Binder replacements against dimethyladenosine transferase

The target is dimethyladenosine transferase from Vibrionaceae.

Target sequence: MNYDALSLIPSCTISNEVANKVNFVAGMRFDNHAINLDFRQLKLNLGEGQDLIEISLVHMGIEAKGYLQVVEIERLLGLEIKHLDQEYIAYLITQNLAPHGVHYVGFIERKDSLDLPLRITTIFECERLSTIMYIDVASIQVDTDYLEFKPQALSGNLKLTVSWTPFETALTTQELSTLSTDDVVLVYPK

Starting binder sequence: SNRDGNNFELDLDTERLKAHVVMESDDPDITATELLRAFLDFIREEQGIDVLGLDVDGDRIVIDILVDGRIFRLTIDAEKEEVSLEEL

Predicted starting complex, target first:
């Protein structure tokens, strides 16, 4: 019996070089006055996958490989594109998105979407269009002059700090192992 | 750590998937956005932890972090006063 075929693989790993690239964009908003990208959380190859449009983003201050959700494109165009000829899908993307720096590369079927490289989820905006765009993190080239820290709106004006301190001075390591694993420390401003 | 009137702590137990988070400020005028930015700077600069993603939705803050070559998702739910850590 060959047990090498049953090796356990960590959920995700990333090189230090790619981590450095992503560290500069996480939580940032790109804005060159023509298009915007709000960089959000990582998108992993989990679940059932989805049909995607592979694109190349090329605009002032940013270049990247990315992916658009087919269902979102169908909603934006008001027609089903999933079963159209690939050349016609390319035509539709080019006519609607190429003026904004988004260039068609290919169609990724649901089954193949689980083999894609690590991506970061963004909200892409141009003119009156807004859609999720996954960006291949290793491909990002961005001019930091166009970045600002502008996360999505936090609820109200609340400054949320909570302090939770287990009873550690009276507990042994073994006693600590029986406590809940969910700890949050948030403190409101004084 | 306390800098500019802010007190931050992040203690991670990546084996038990536990986290302890402190974000507080003596500045009564600090906004939630400013406090969050300062906390992320603390994570990056003082803890040496890369931040790979940030999503904020009302009272829920999700921070994707790199620890010893492994990627974790730290979720802070301020409304429920809960924190969770999962490996991605």
């Amino acid at each position: 019996m060959n047990y090498d075929a049953l090796s356990l693989i960590p959920s995700c790993t990333i090189s230090n070089e790619v981590a450095n690239k992503v560290n500069f964009v996480a939580g940032m908003r790109f804005d060159n006055h023509a298009i915007n990208l709000d960089f959000r959380q990582l998108k992993l190859n989990l679940g059932e996958g989805q049909d995607l449009i592979e694109i190349s983003l090329v605009h002032m201050g940013i270049e990247a490989k990315g992916y658009l959700q087919v269902v979102e494109i169908e909603r934006l165009l008001g027609l089903e594109i999933k079963h159209l000829d690939q050349e016609y899908i390319a035509y539709l993307i080019t006519q609607n998105l190429a003026p904004h720096g988004v260039h068609y590369v290919g169609f990724i079927e649901r089954k193949d979407s689980l083999d894609l490289p690590l991506r970061i989820t963004t909200i892409f905006e141009c003119e009156r269009l807004s859609t999720i765009m996954y960006i291949d993190v290793a491909s990002i080239q961005v001019d930091t002059d166009y970045l600002e820290f502008k996360p999505q709106a936090l609820s109200g004006n609340l400054k949320l700090t909570v302090s939770w301190t287990p009873f550690e001075t009276a507990l042994t390591t073994q006693e600590l192992s029986t406590l809940s694993t969910d700890d949050v420390v948030l403190v409101y401003p004084k | 750590s306390n800098r500019d009137g802010n007190n931050f702590e992040l203690d991670l137990d990546t084996e038990r998937l536990k986290a302890h988070v402190v974000m507080e400020s003596d500045d009564p005028d600090i906004t939630a956005t400013e406090l969050l930015r300062a906390f992320l700077d603390f994570i990056r600069e003082e803890q040496g932890i890369d931040v790979l993603g940030l999503d904020v939705d009302g009272d829920r803050i999700v921070i994707d972090i790199l620890v010893d070559g492994r990627i974790f998702r730290l979720t802070i739910d301020a409304e429920k006063e809960e924190v969770s850590l999962e490996e991605l």

All structures and binding outcomes here are computed estimates, and none has been measured.

1. D26->Q/E81->R/E82->Q leaves predicted binding about where it was. Binder position 26, in a loop, has no lasting target contact before or after. On strand 7, E81 only grazes the target's V162; arginine extends that light touch to D182, V184 and L186, and Q82 brushes the same patch. These charge changes probably lie too far out on the rim to matter. The starting design remains the incumbent, the best design so far.

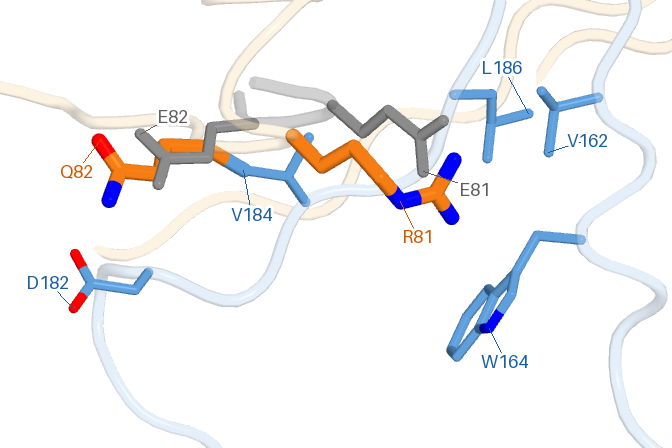
E81->R and E82->Q near target V162, D182, V184 and L186, with old side chains gray, new ones orange and target residues blue. Only one of the repeated predictions is pictured each time, with dashes for its possible hydrogen bonds; the description keeps to bonds found in a majority of the models.

2. V83->K is a poorer predicted binder and is dropped. Neither valine nor lysine at this strand 7 position holds a steady contact with the target, so direct contacts do not explain the loss. The binder does shift its pose, however, and the long, charged side chain may be unsettling the fit indirectly.

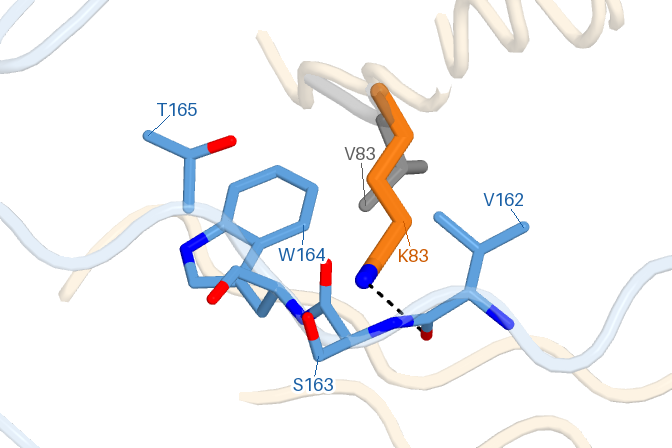
V83->K near target V162, S163, W164 and T165, with the old binder laid onto the new pose.

3. R73->Y/E82->S gives a poorer predicted binder, so the incumbent stands. R73, on binder strand 6, hydrogen-bonds to the backbone of target L42, whereas tyrosine merely skims Q41. The binder's D64 also trades its packing on L42 for contact with Q41, and its D55 stops leaning on R40. Since S82 hardly reaches target V162, losing arginine's flexible hydrogen-bond donor is the likelier cause, though it is not tested alone.

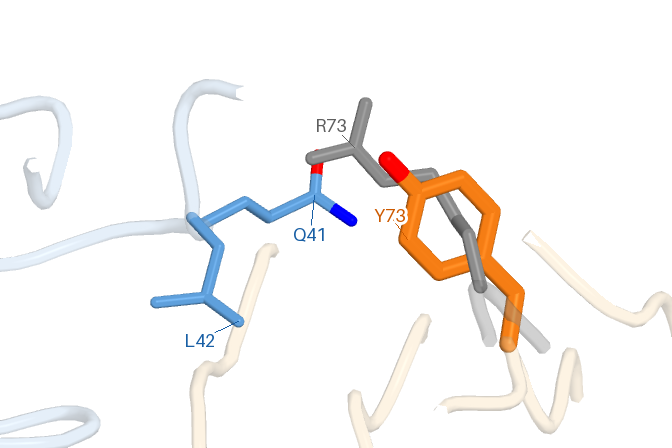
R73->Y beside target Q41 and L42.

4. M23->I makes a better predicted binder and becomes the incumbent. On binder strand 3, methionine only grazes the target's L160 and T161, while isoleucine rests against L158. The binder's L35 also reaches L158, and its V83 meets S163. Isoleucine branches close to the backbone and suits strands, so it may steady the nonpolar surface offered to this target loop.

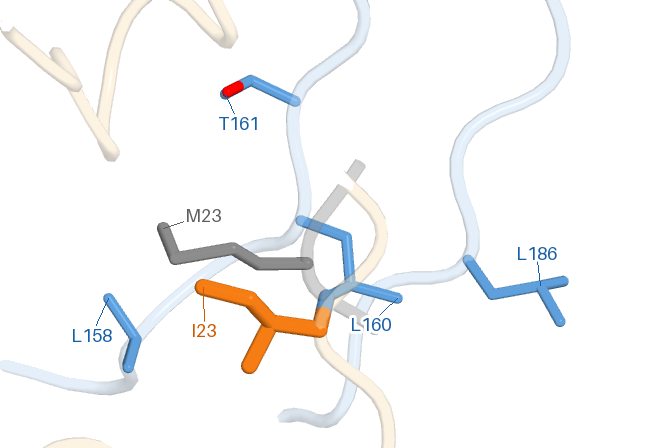
M23->I near target L158, L160, T161 and L186.

5. With I30->V/L88->I, predicted binding is essentially unchanged, and neither replacement is kept. Binder loop position 30 goes from no steady contact to a faint one with target K159. At the end of the binder chain, isoleucine lies against target L44 just as leucine does, suggesting that either greasy shape will serve.

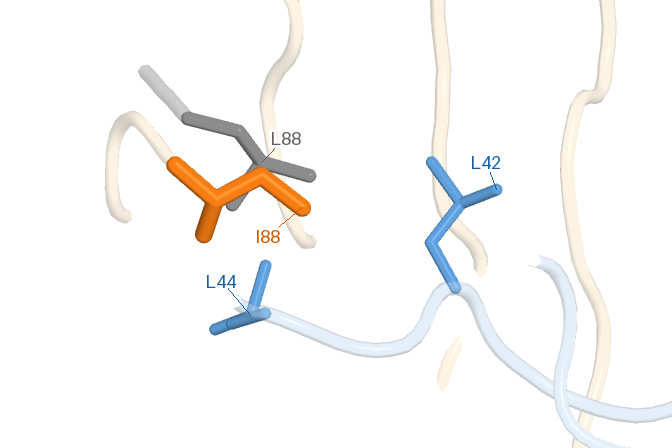
L88->I beside target L42 and L44.

6. I71->L is about level with the incumbent as a predicted binder and is not adopted. Isoleucine on binder strand 6 touches the target's C12 and L42; leucine keeps L42 but lets go of C12. The side chains have the same size and greasiness, which may be why moving the branch point costs little.

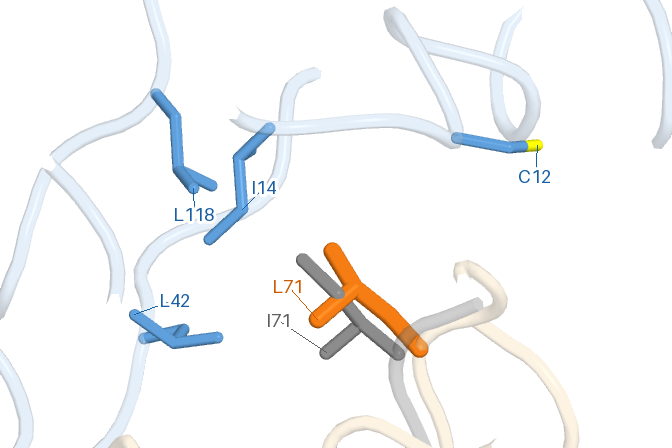
I71->L among target C12, I14, L42 and L118.

7. E79->H makes no real difference to predicted binding, and the incumbent stays. Neither side chain at this binder loop position engages the target steadily, so removing the negative charge has no evident interaction to help or harm.

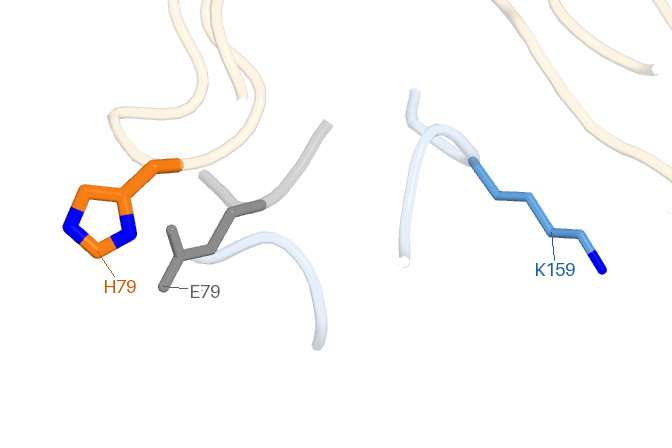
E79->H near target K159.

8. D59->N is neither a better nor a poorer predicted binder, and it is set aside. Aspartate in this binder loop hydrogen-bonds to target S155. Asparagine keeps that bond and adds one to the backbone of G156, while the binder's H20 comes against S163. An added hydrogen bond can be worth little when water could satisfy the same groups.

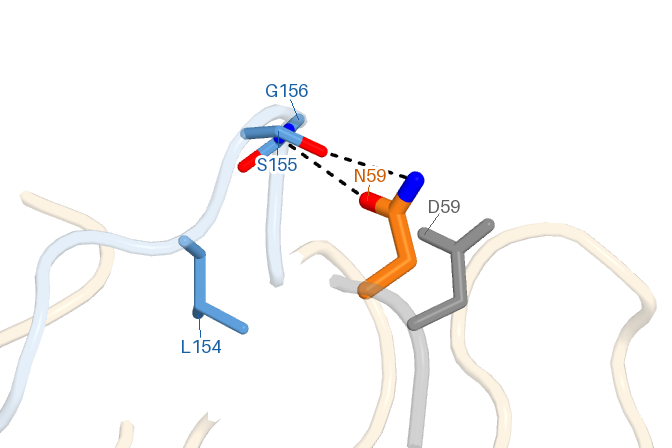
D59->N beside target L154, S155 and G156.

9. D59->S/A78->V yields a better predicted binder, and both replacements pass into the new incumbent. In one binder loop, serine gives up the hydrogen bond to target S155 and retains only light contact. In another, A78 scarcely reaches the target's N157 and L158, but valine nestles against L154, G156, N157, L158 and L160, although the binder's I61 loses L158. Filling this leucine-rich space is a plausible source of the gain, but neither replacement is tested alone.

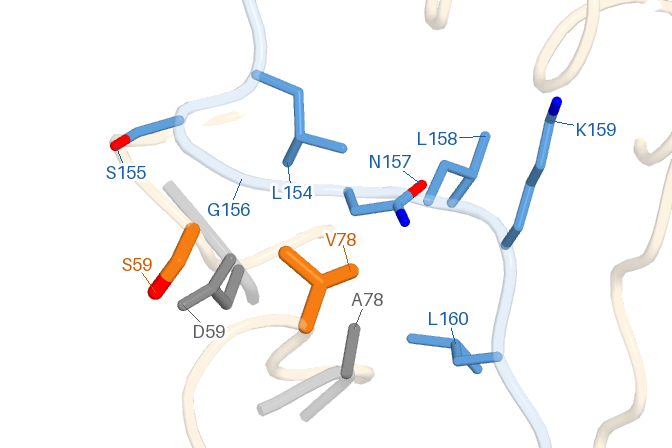
A78->V and D59->S along the target loop from L154 to L160.

10. D50->P leaves predicted binding much the same and is not kept. Aspartate in this binder loop both touches and hydrogen-bonds to N23 on a target helix. Proline keeps the touch but cannot make the bond, while the binder's R44 gains a hydrogen bond to the backbone of target A26. The aspartate's bond appears dispensable.

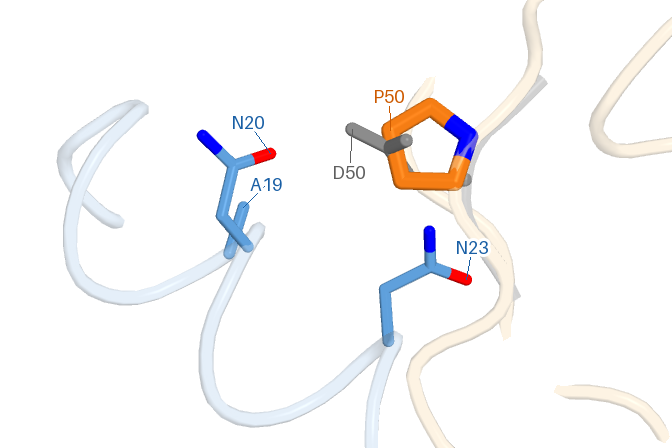
D50->P beside target A19, N20 and N23.

11. D50->P/R70->H/I71->L is a better predicted binder and takes over as the incumbent. P50 now sits against target A19 as well as N23, and L71 meets L42 and L118 where isoleucine met C12. Position 70, on binder strand 6, has no steady contact either way. The binder's L54 and L66 gain target A26 and N16 respectively, while its L52 loses V22 and its V78 loses N157. The replacements at 50 and 71 each made little difference alone, so they may cooperate in seating the binder, or H70 may contribute indirectly.

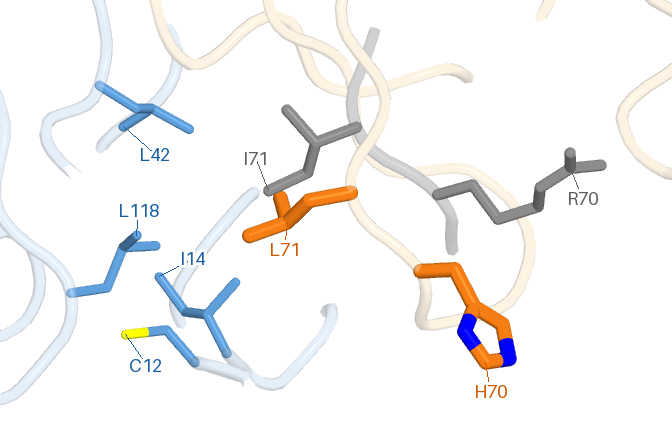
I71->L and R70->H near target C12, I14, L42 and L118.

12. I23->M/L54->N produces a far poorer predicted binder and is discarded. L54, on binder strand 4, covers the target's A26, G27 and F149 and pairs backbone to backbone with R40. Asparagine keeps the pairing and hydrogen-bonds to Q152, but loses A26 and F149. The pose shifts, and the binder's P50, L66 and V78 part from A19, N16 and L154 respectively. A polar amide probably suits this nonpolar spot badly, though restoring methionine also undoes an earlier gain. Here M23 reaches target L158 while the incumbent's I23 only grazes L160, so L158 contact alone cannot explain isoleucine's advantage.

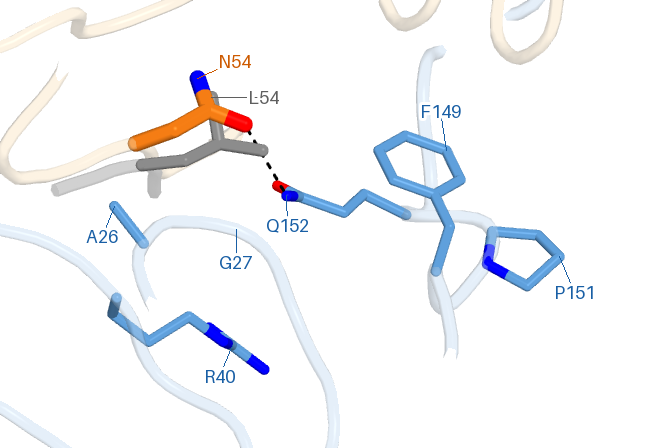
L54->N among target A26, G27, R40, F149 and Q152.

13. D55->L/D64->V is a much poorer predicted binder, leaving the incumbent in place. D55, on binder strand 4, forms a salt bridge with target R40, and D64, on strand 5, hydrogen-bonds to the backbone of L42. Leucine still touches R40 and valine touches Q41, but neither can replace those polar links. The binder's R44 also loses its bond to the backbone of N23. This target strand seems to need polar partners, although the cost cannot be divided between the aspartates.

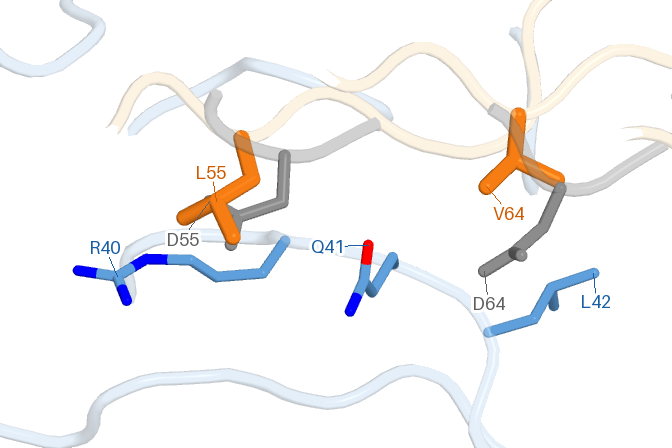
D55->L and D64->V beside target R40, Q41 and L42.

14. I23->A/A32->L/L35->V comes out as a poorer predicted binder and is not carried forward. On binder helix 1, L32 adds target L158 to alanine's contact with L154, while position 35 has no steady contact either way. A23 brushes target L160 much as isoleucine does. These contacts do not explain the decline; shrinking residues 23 and 35 may loosen the binder's own core, or leucine may crowd position 32.

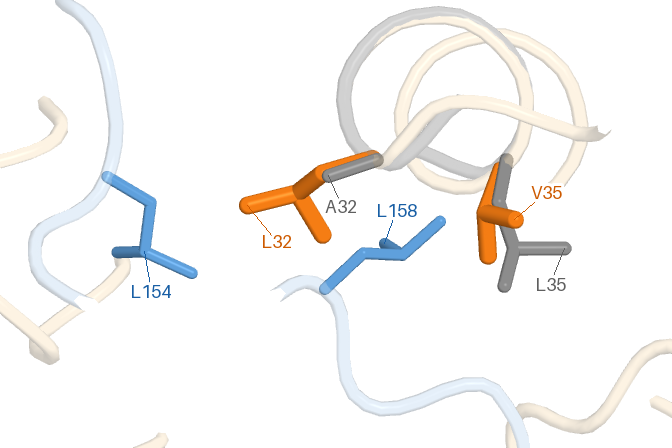
A32->L and L35->V near target L154 and L158, with the old binder laid onto the new pose.

15. R37->W/R44->Q/L54->M makes a far poorer predicted binder, and the incumbent holds. On binder helix 1, W37 keeps target F149 and adds G27, while Q44 still hydrogen-bonds to N23 but loses arginine's packing and its bond to that residue's backbone. M54 preserves the pairing with R40 and gains Q152, yet leaves A26 and F149. The binder's T33, L36 and L40 all lose F149 too. Breaking up the cluster around this aromatic ring is a likely cause, though no single replacement can be blamed.

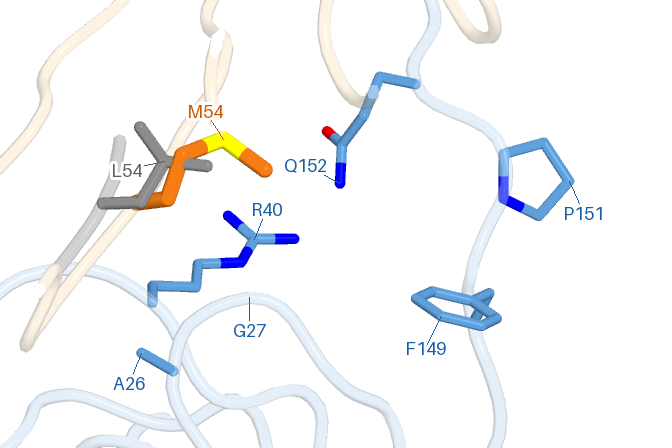
L54->M among target A26, G27, R40, F149 and Q152.

16. With V22->I/A32->P/L71->A, the mutant is a much poorer predicted binder and is rejected. I22, on binder strand 3, gains only a glancing contact with target V162. P32 keeps L154, but proline can strain a helix. A71 is too short to fill leucine's place against the target's L42 and L118, and the binder's P50, L54 and L66 lose A19, A26 and N16 respectively. New links from binder K18 to target E168 and from binder G69 to target I14 do not compensate. The emptied space, the proline or both may be responsible.

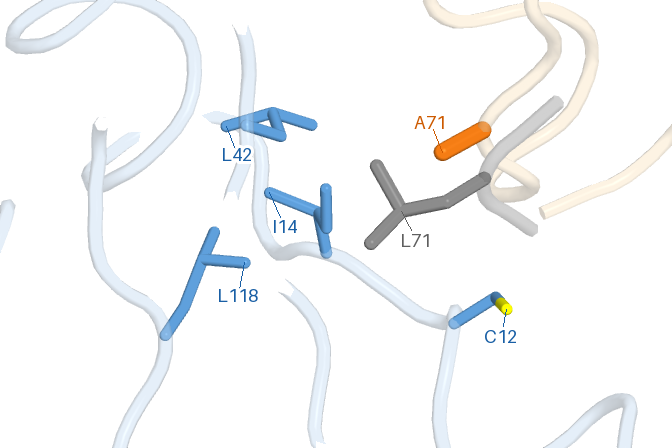
L71->A among target C12, I14, L42 and L118.

17. E79->R leaves predicted binding about the same and is not adopted. Glutamate in this binder loop now just brushes target S155, whereas arginine hydrogen-bonds to both its side chain and its backbone. As at position 59, extra polar bonds to this target loop bring no clear benefit, perhaps because they compete with water.

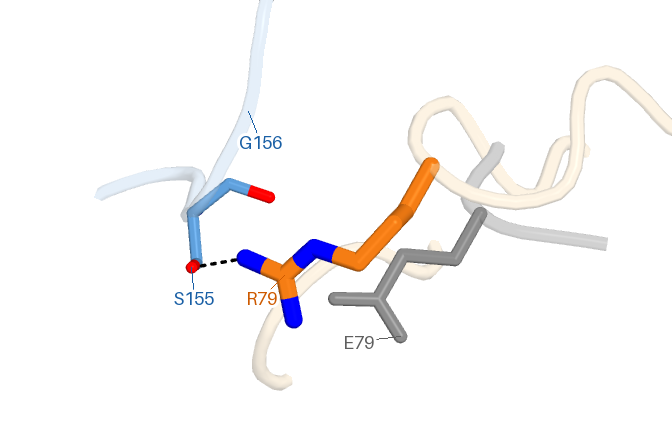
E79->R beside target S155 and G156.

The best design overall is mutant 11, which carries M23->I/D50->P/D59->S/R70->H/I71->L/A78->V. It is a far better predicted binder than the starting design, and its interface is modelled with confidence.

Final binder sequence: SNRDGNNFELDLDTERLKAHVVIESDDPDITATELLRAFLDFIREEQGIPVLGLDVDGSRIVIDILVDGHLFRLTIDVEKEEVSLEEL

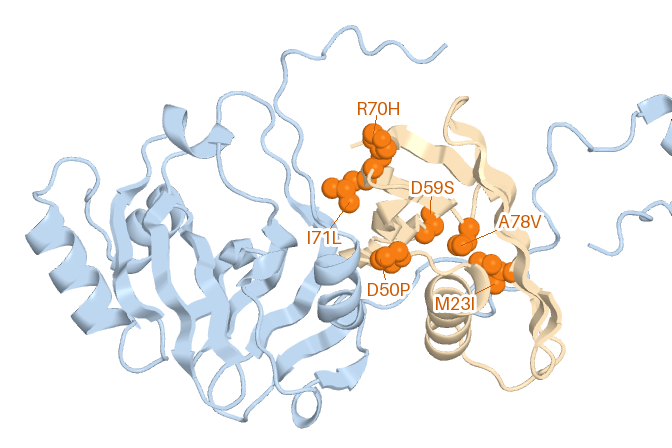
The whole final complex, with the target pale blue, the binder pale orange and side chains that differ from the start as orange spheres.

The predictions favor a binder that combines nonpolar packing with a few well-placed polar links. The target's F149 is enclosed by binder T33, L36, R37, L40 and L54, with leucine at 54 also covering A26 and G27. The target loop around L154 and L160 takes compact nonpolar side chains from binder A32, V56, I61 and V78, and isoleucine is favored over methionine at nearby position 23. Target L42 and L118 suit a full-sized aliphatic residue at binder position 71, while binder P50, L52 and L66 cover the stretch from I14 to N23.

The favored polar arrangement has binder strand 4 paired with the backbone of target R40 and binder D55 countering that arginine's charge. The binder's D64 and R73 bond to the backbone of target L42, and its R44 holds target N23.

The predictions argue against lysine at binder position 83. On evidence from combined replacements, they also discourage stripping away those polar groups, exchanging L54 for asparagine or methionine, shrinking position 23 or 71, and putting leucine or proline at 32. Extra hydrogen bonds to target S155 and G156 offer little predicted gain.